# Nanobody binding to a Gcp-like domain

The target is a Gcp-like domain-containing protein from Candidatus Woykebacteria, or possibly one domain of it: MKLLIDTREAKVAKITVFKDRKTIAEVVGTSPLITIEKALNKLKLKLTDLDEIDYEKGPGSFTGLKVGAAISNTLNWLLKGKNKFEEPTYE

The starting binder is a 126-residue nanobody (VHH): QVQLQESGGGLVMTGGSLRLSCAVSGRTDSILAMAWFRQAPGKEREFVSGMFGIDGSTYSADSVKDRFTISRDKTKNTVYLQMNSLKPEDTAVYYCAALPPRIRIRLGSASEYDYWGQGTQVTVSS

A model of the two together, with the target as the first chain:
């Protein structure tokens, strides 16, 4: 299971969940954390059920990309204990 | 900004139970994890139990996982630590802590939690 965080557009959070490279949920909201929670609840999933958490790196709004990066990096750190840190691409 | 305030500490006999509360206020929609830590006199602060903010999943240190349970009441913005079968070794100041999203995670750092409460004393007598 893969979760993709898209905050490239300011004040918009699009959360996509994939199973076997197929989209199984897509949820849009304004708060990234609330929108992620809604996507997981819709699928009856926990964070520990995810194999991969990633974010859209750009192009997009500077603030939006930083939010996506921060959430993705912190969740990966929490789930795996040690995670790679990636810088987002800015416009 | 996030503010945390613990309560519910006190004196309890060995084998007894106690429930700690952590009232959370401020920007609560920006918290990825909540955790309880404890610090006994002369020792380093240690992890007790934690909860992911997004899905409510929990895990606890091996030394307490059969006795302590972390839980949450979202309507009251409060996190709890239910402590059962208490032992003198559980005597410590208990802290709640919160982890916000971070762009940079410092590998090997022991204190990645940005927000801490003032602590509440738990004393377990024999």
């Amino acid at each position: 299971m893969k979760l993709l965080i898209d905050t490239r557009e300011a004040k918009v959070a699009k959360i996509t969940v994939f199973k076997d490279r197929k989209t199984i949920a897509e949820v849009v909201g304004t708060s990234p954390l609330i929108t992620i929670e809604k996507a997981l609840n819709k699928l009856k999933l926990k964070l520990t059920d995810l194999d991969e958490i990633d974010y859209e790196k750009g192009p997009g709004s500077f603030t939006g990309l930083k939010v996506g990066a921060a959430i993705s990096n912190t969740l990966n750190w929490l789930l795996k204990g040690k995670n790679k840190f990636e810088e987002p691409t800015y416009e | 900004q996030v503010q945390l305030q613990e309560s519910g500490g006190g004196l309890v006999m060995t084998g007894g139970s106690l429930r700690l509360s952590c009232a959370v206020s401020g920007r609560t929609d920006s918290i990825l994890a909540m955790a309880w830590f404890r610090q006994a006199p002369g020792k380093e602060r240690e992890f007790v139990s934690g909860m992911f903010g997004i899905d409510g999943s929990t895990y606890s240190a091996d030394s307490v996982k059969d006795r302590f349970t972390i839980s949450r009441d979202k309507t009251k913005n409060t996190v709890y630590l239910q402590m059962n079968s208490l032992k003198p070794e559980d005597t410590a100041v208990y802290y709640c802590a919160a982890l916000p999203p971070r762009i940079r995670i410092r590998l090997g750092s022991a204190s990645e939690y940005d927000y801490w409460g003032q602590g509440t004393q738990v004393t377990v007598s024999s």

The site on the target is largely helical. Leu33, Ile34, Ile36, Leu40, Leu47, Ile71, Thr74, Leu75, Trp77 and Leu78 form a mostly nonpolar surface, accompanied by charged Glu37 and Lys46 and a loop running from Asn83 to Pro88.

All structures and binding effects described here are computed, and none has been measured. Residues are numbered sequentially along each chain, without an antibody numbering scheme. Mutations are always in the binder, and each step is made from the running best and compared with it.

## CDR1 and CDR2 against the helices

Step 1 is S30R, in CDR1. The starting design cannot be placed reliably on the target, so the contacts of Ser30 are unknown. The S30R variant is predicted to bind more strongly, and it becomes the running best. The binder now has a defined position, although Arg30 only grazes target Leu33, too little to explain the gain.

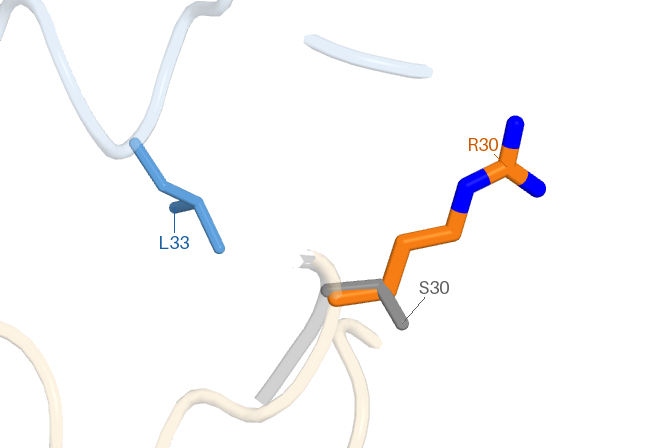
S30R beside target Leu33, with the old side chain in gray, the new one in orange and the target in blue. In every panel, a dashed line is a polar contact in that particular model; the text goes by what most predictions agree on, which may be fewer bonds.

Step 2 is I54F, in CDR2, where Ile54 rests against target Ile36, Glu37 and Leu75. As a variant of the running best, I54F is a weaker predicted binder and is dropped. No reliable complex emerges, perhaps because a rigid aromatic ring is too bulky for the space that isoleucine fills.

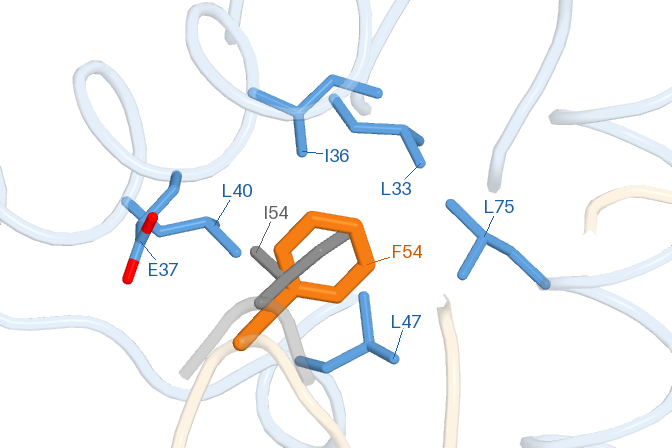
I54F among target Ile36, Glu37, Leu40 and Leu75.

Step 3 is F52L, replacing a CDR2 ring that lies against target Leu47, Leu78 and Leu79. With this mutation, the binder is expected to hold the target more strongly, so F52L is kept. Leu52 retains the contact with target Leu78, and the binder shifts. Its Asp29 gains a backbone hydrogen bond to target Ser31 and packing against target Ile34, and its Ile54 reaches target Leu40, while its Leu32 loosens from target Leu33, Thr74 and Leu75. The smaller nonpolar side chain may let both loops settle more favorably.

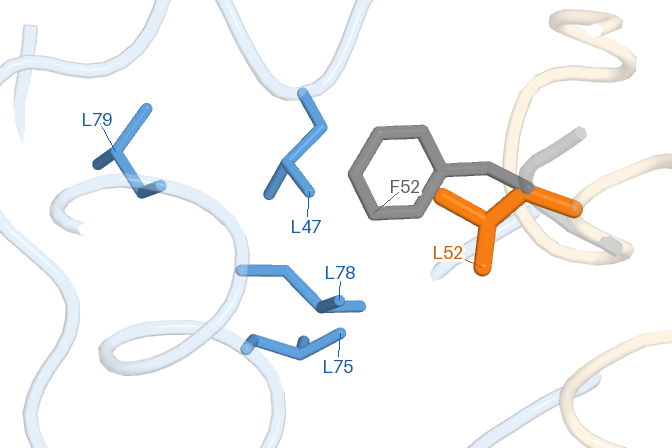
F52L with target Leu47, Leu75, Leu78 and Leu79.

Step 4 is I54A. Ile54 now nestles among target Ile36, Leu40, Leu47 and Leu75. If tested, I54A is predicted to come out far behind the running best. The binder loses its defined position, probably because a methyl group cannot fill this hydrophobic patch. Together with I54F, this suggests a narrow size preference.

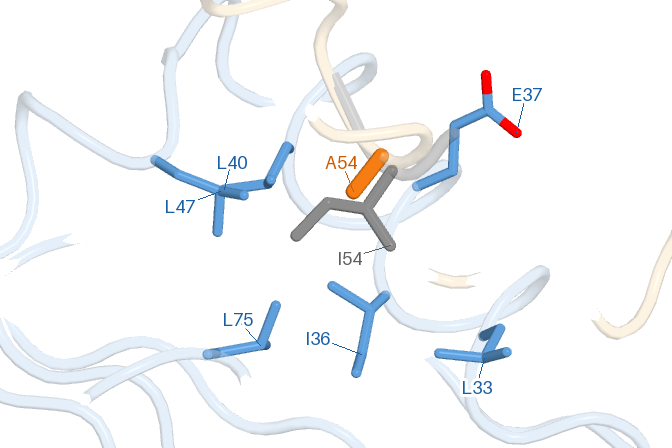
I54A facing target Ile36, Leu40, Leu47 and Leu75.

Step 5 is D55Y. Asp55 lies against target Lys46, hydrogen-bonds to it through its own backbone, and also bonds to the backbone of target Leu47. The D55Y variant is computed to bind much less strongly and is discarded. Its placement is uncertain. A short carboxylate plausibly suits a backbone amide next to a positive lysine, where a large neutral ring cannot substitute.

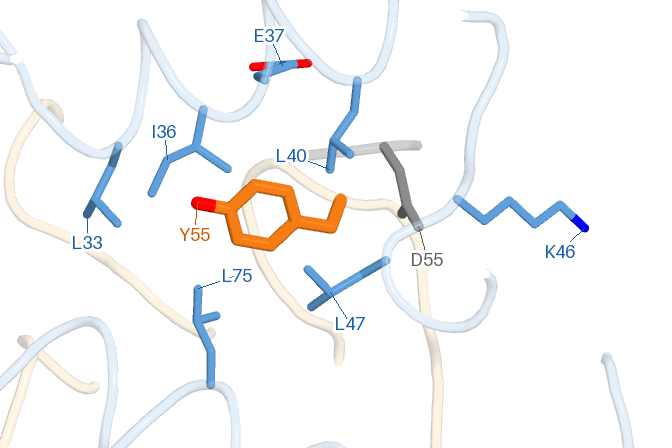
D55Y near target Lys46 and Leu47.

## Contacts across the three CDRs

Step 6 is R102F, in CDR3, where Arg102 hydrogen-bonds through its backbone to target Thr74. This variant of the running best is modelled as a much weaker binder, with no dependable placement. Phenylalanine could make the same backbone bond, so the contacts do not explain the loss. Arginine may help maintain the loop's shape.

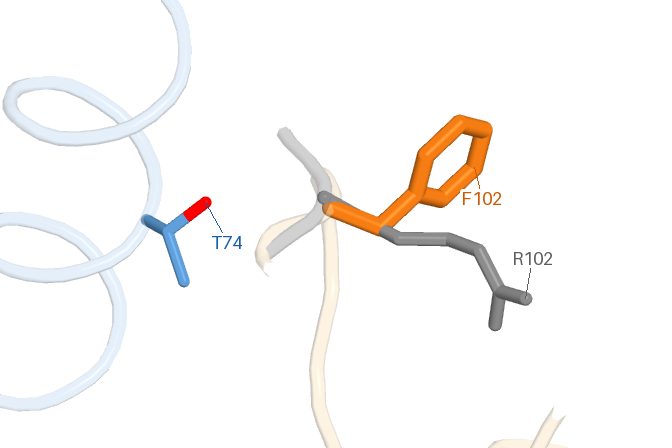
R102F beside target Thr74.

Step 7 is R30E, reversing the charge of a residue that only brushes target Leu33. Mutated this way, the binder is expected to bind less strongly, so Arg30 stays. Glu30 makes the same faint contact, and binder Asp29 gains packing against target Ser31. The contacts offer no clear cause, though a second negative charge next to Asp29 may be unfavorable.

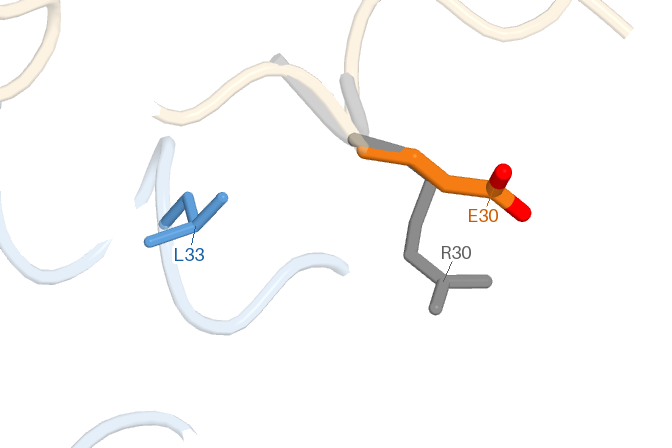
R30E beside target Leu33.

Step 8 is L52H+P101S+I105T. Leu52 contacts target Leu78, and Pro101 sits against target Leu33 and Ile71. Ile105 lies on target Thr74 and Leu78, with a backbone hydrogen bond to target Trp77. In a test, the combination is expected to fall far behind the running best. It cannot be placed with confidence. Each mutation puts a polar group against a largely nonpolar surface, a likely cost, but their separate effects are unknown.

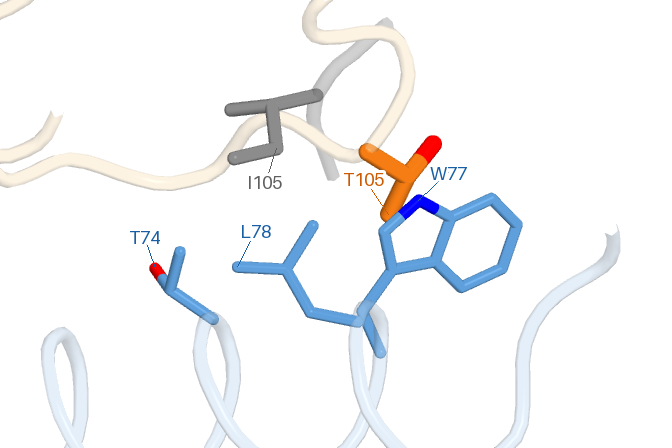
I105T, with the variant laid onto the earlier design's pose, near target Thr74, Trp77 and Leu78.

Step 9 is R30S+L52F+G53A. Arg30 and Gly53 lightly touch target Leu33 and Glu37, respectively, and Leu52 meets target Leu78. The variant is predicted to bind less strongly and is not kept. Phe52 spreads over target Leu47, Leu78, Leu79 and Phe85, and the binder shifts. Its Leu32 regains target Thr74 and Leu75, but its Asp29 and Ile54 lose the contacts gained in step 3. Those losses may outweigh the ring's broader packing, although no single mutation can be blamed.

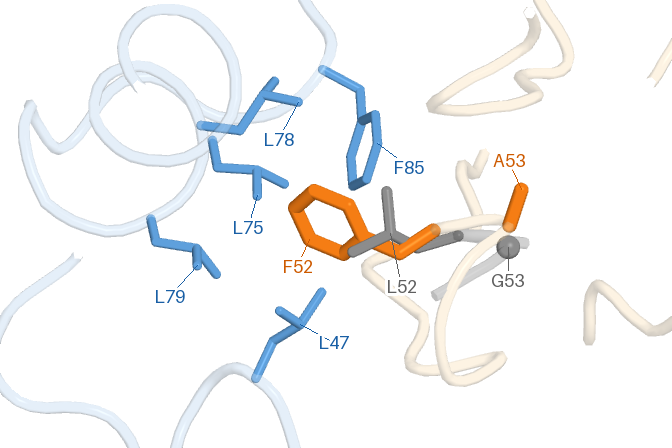
L52F+G53A with target Leu47, Leu78, Leu79 and Phe85.

Step 10 is I105L, at the residue that covers target Thr74 and Leu78 and bonds through its backbone to target Trp77. As a variant of the running best, I105L is a weaker binder by prediction. Leu105 trades those interactions for packing against target Trp77. The binder moves, bringing its Leu32 closer to the helices while its Asp29 loses target Ser31 and Ile34. Isoleucine branches nearer the backbone than leucine, and that shape seems to matter here.

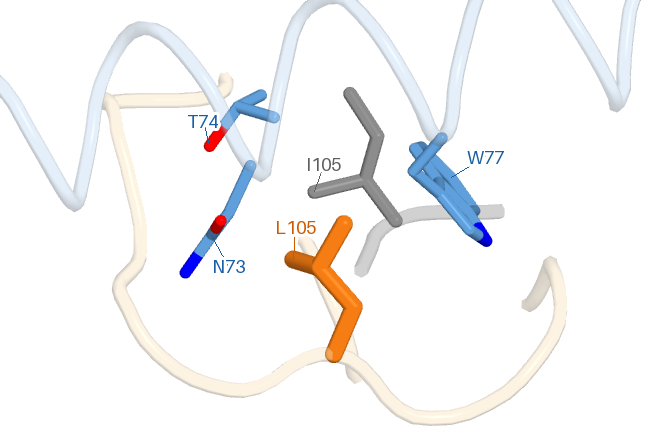
I105L, with the old binder laid onto the new pose, near target Asn73, Thr74 and Trp77.

Step 11 is G53D, where Gly53 just reaches target Glu37. With this mutation, the binder is predicted to bind far less strongly. Asp53 also makes only slight contact with that glutamate, and binder Ile54 loses its packing against target Leu47. Repulsion between the carboxylates could be disturbing CDR2.

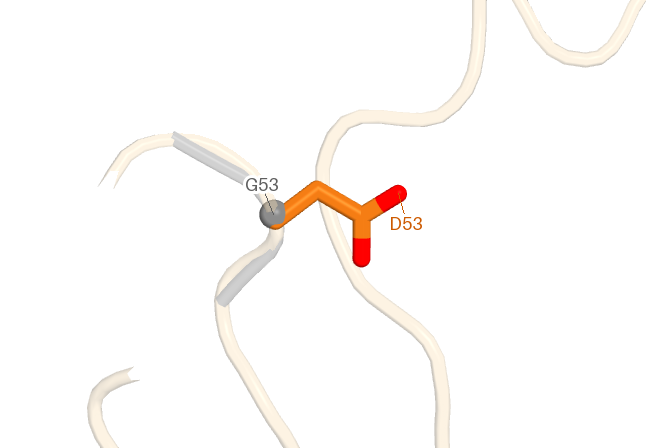
G53D, with no target residue close enough to be drawn.

Step 12 is D29S. Asp29 leans on target Ile34 and makes a backbone hydrogen bond to target Ser31. If tested, D29S is expected to trail the running best. Ser29 keeps the packing but loses the bond, which suggests that the aspartate side chain helps position the CDR1 backbone.

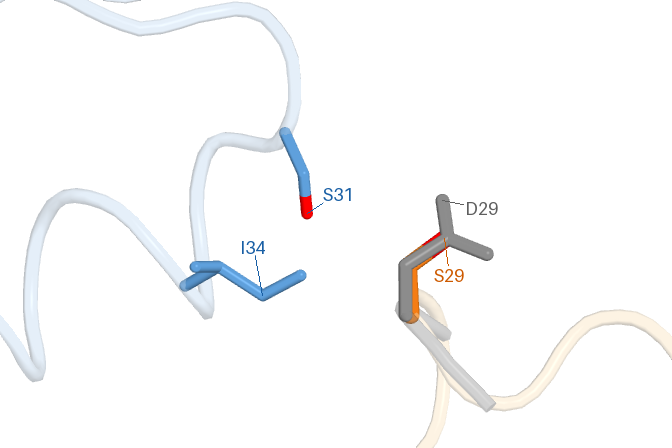
D29S with target Ser31 and Ile34.

## Around the target's Trp77 helix and Phe85 loop

Step 13 is G108R, in CDR3, where Gly108 skims target Lys84, Phe85 and Glu87. The G108R variant is computed to bind less strongly, so glycine stays. Arg108 settles against target Phe85, while the binder's framework residue Phe47 loses its contact with that ring. The long side chain may be displacing a more useful aromatic pairing.

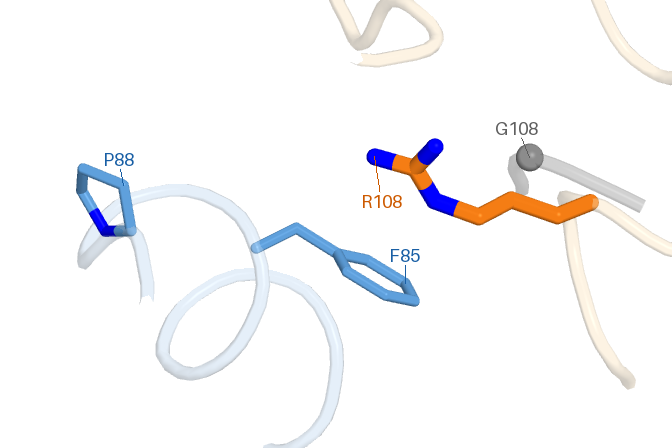
G108R near target Phe85 and Pro88.

Step 14 is L52Q, replacing the leucine that rests on target Leu78. This variant of the running best is a far weaker predicted binder, with no well-defined complex. Glutamine is close to leucine in size, so the likely problem is a polar amide facing target leucines that offer it no side-chain hydrogen bonds.

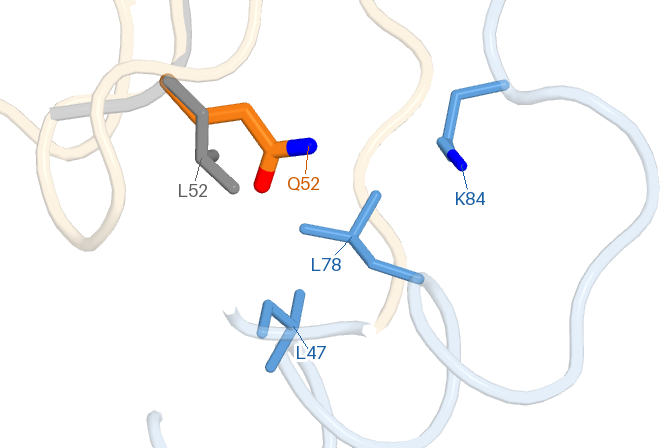
L52Q, with the variant laid onto the earlier design's pose, near target Leu47, Leu78 and Lys84.

Step 15 is I103P. Ile103 makes only glancing contact with target Asn73, Thr74 and Trp77. Mutated this way, the binder is expected to bind more strongly, and I103P is carried forward. Pro103 merely brushes target Thr74, but binder Pro101 now packs against that threonine. Proline restricts backbone rotation and may hold CDR3 in a shape that fits the helix.

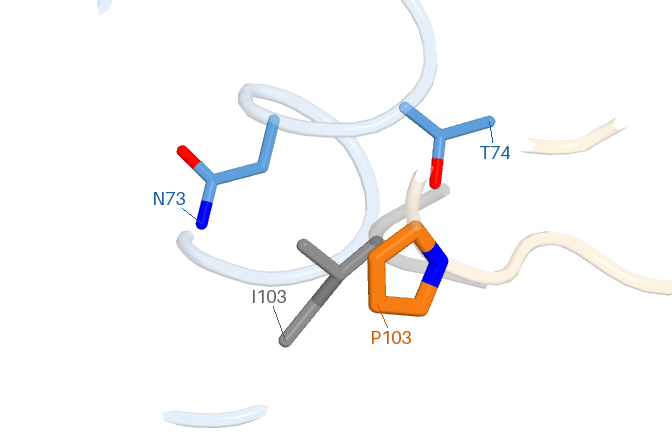
I103P beside target Asn73 and Thr74.

Step 16 is G53L+P100V+E112S. Gly53 grazes target Glu37, while Pro100 and Glu112 in CDR3 have no lasting target contact. If tested, the combination is predicted to come out far ahead of the running best, and all three mutations are kept. Leu53 still only grazes the glutamate, and Val100 and Ser112 form no stable contacts, so the interface does not explain the gain. Altered loop shape or the removal of a negative charge might contribute, but no mutation is tested alone.

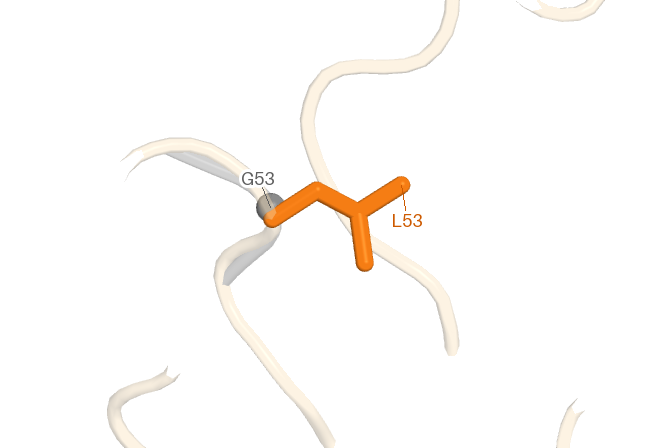
G53L, with no target residue near enough to be shown.

Step 17 is S112R, at a serine with no persistent target contact. The S112R variant is predicted to bind less strongly, so Ser112 stays. Arg112 reaches target Trp77 and Lys84 and hydrogen-bonds to the latter's backbone. The binder shifts and gains some packing elsewhere, but its Pro101 leaves target Thr74, and target Trp77 loses both the packing of binder Arg104 and the backbone bond from binder Ile105. The new contacts apparently cost CDR3 a better fit.

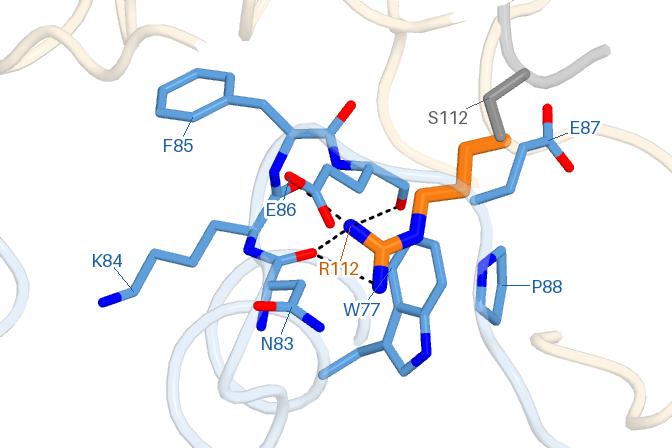
S112R with target Trp77 and the loop from Asn83 to Pro88.

Step 18 is L32Y+L107F+G108K. Leu32 lightly touches target Leu33, Thr74, Leu75 and Leu78, and Gly108 skims target Lys84 through Glu87. Leu107 fits against target Leu78, Lys84 and Phe85 and shares a backbone-to-backbone hydrogen bond with that lysine. As a variant of the running best, the combination is modelled as a much weaker binder and is dropped. Its position on the target is unresolved. Three larger side chains may crowd the interface, though their shares cannot be separated.

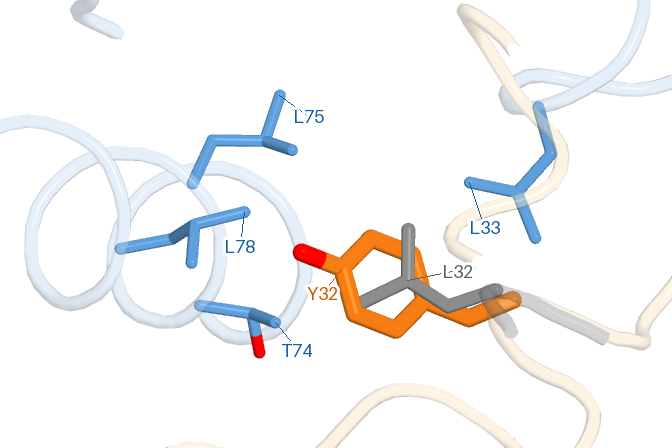
L32Y facing target Leu33, Thr74, Leu75 and Leu78.

## The whole interface

The best design comes from step 16 and is predicted to bind far more strongly than the start. It carries S30R+F52L+G53L+P100V+I103P+E112S: QVQLQESGGGLVMTGGSLRLSCAVSGRTDRILAMAWFRQAPGKEREFVSGMLLIDGSTYSADSVKDRFTISRDKTKNTVYLQMNSLKPEDTAVYYCAALVPRPRIRLGSASSYDYWGQGTQVTVSS

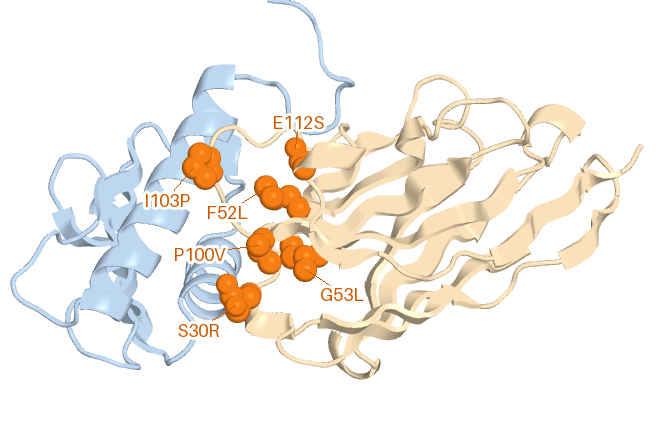
The final complex, with the target in pale blue, the binder in pale orange and the side chains that differ from the start as orange spheres.

The predictions favor closely fitted aliphatic side chains against the target's helices. In CDR2, that means Ile54 on target Ile36, Leu40 and Leu75, and Leu52, which ends up on target Leu47. In CDR3, Pro101, Ile105 and Leu107 supply nonpolar packing, and Arg104 lies on target Trp77. Binder Phe47 and Tyr59 meet target Phe85, while binder Arg106 and Ser109 meet target Pro88.

The favored polar contacts rely heavily on backbone atoms. Binder Asp55 bonds to target Lys46 and Leu47, and binder Arg102, Ile105 and Leu107 bond to target Thr74, Trp77 and Lys84, respectively. The binder's framework residues Arg72 and Lys74, never varied here, form salt bridges with target Glu37. The predictions also favor binder Asp29, Arg30 and Pro103, and Leu53, Val100 and Ser112 as a set, although most of these make little direct contact.

The predictions disfavor glutamine or phenylalanine at binder position 52, an acid at 30 or 53, a much smaller or larger residue at 54, an aromatic ring at 55 or 102, and even leucine at 105. Arginine at 108 or 112 is also disfavored, as it adds contacts while existing ones are lost.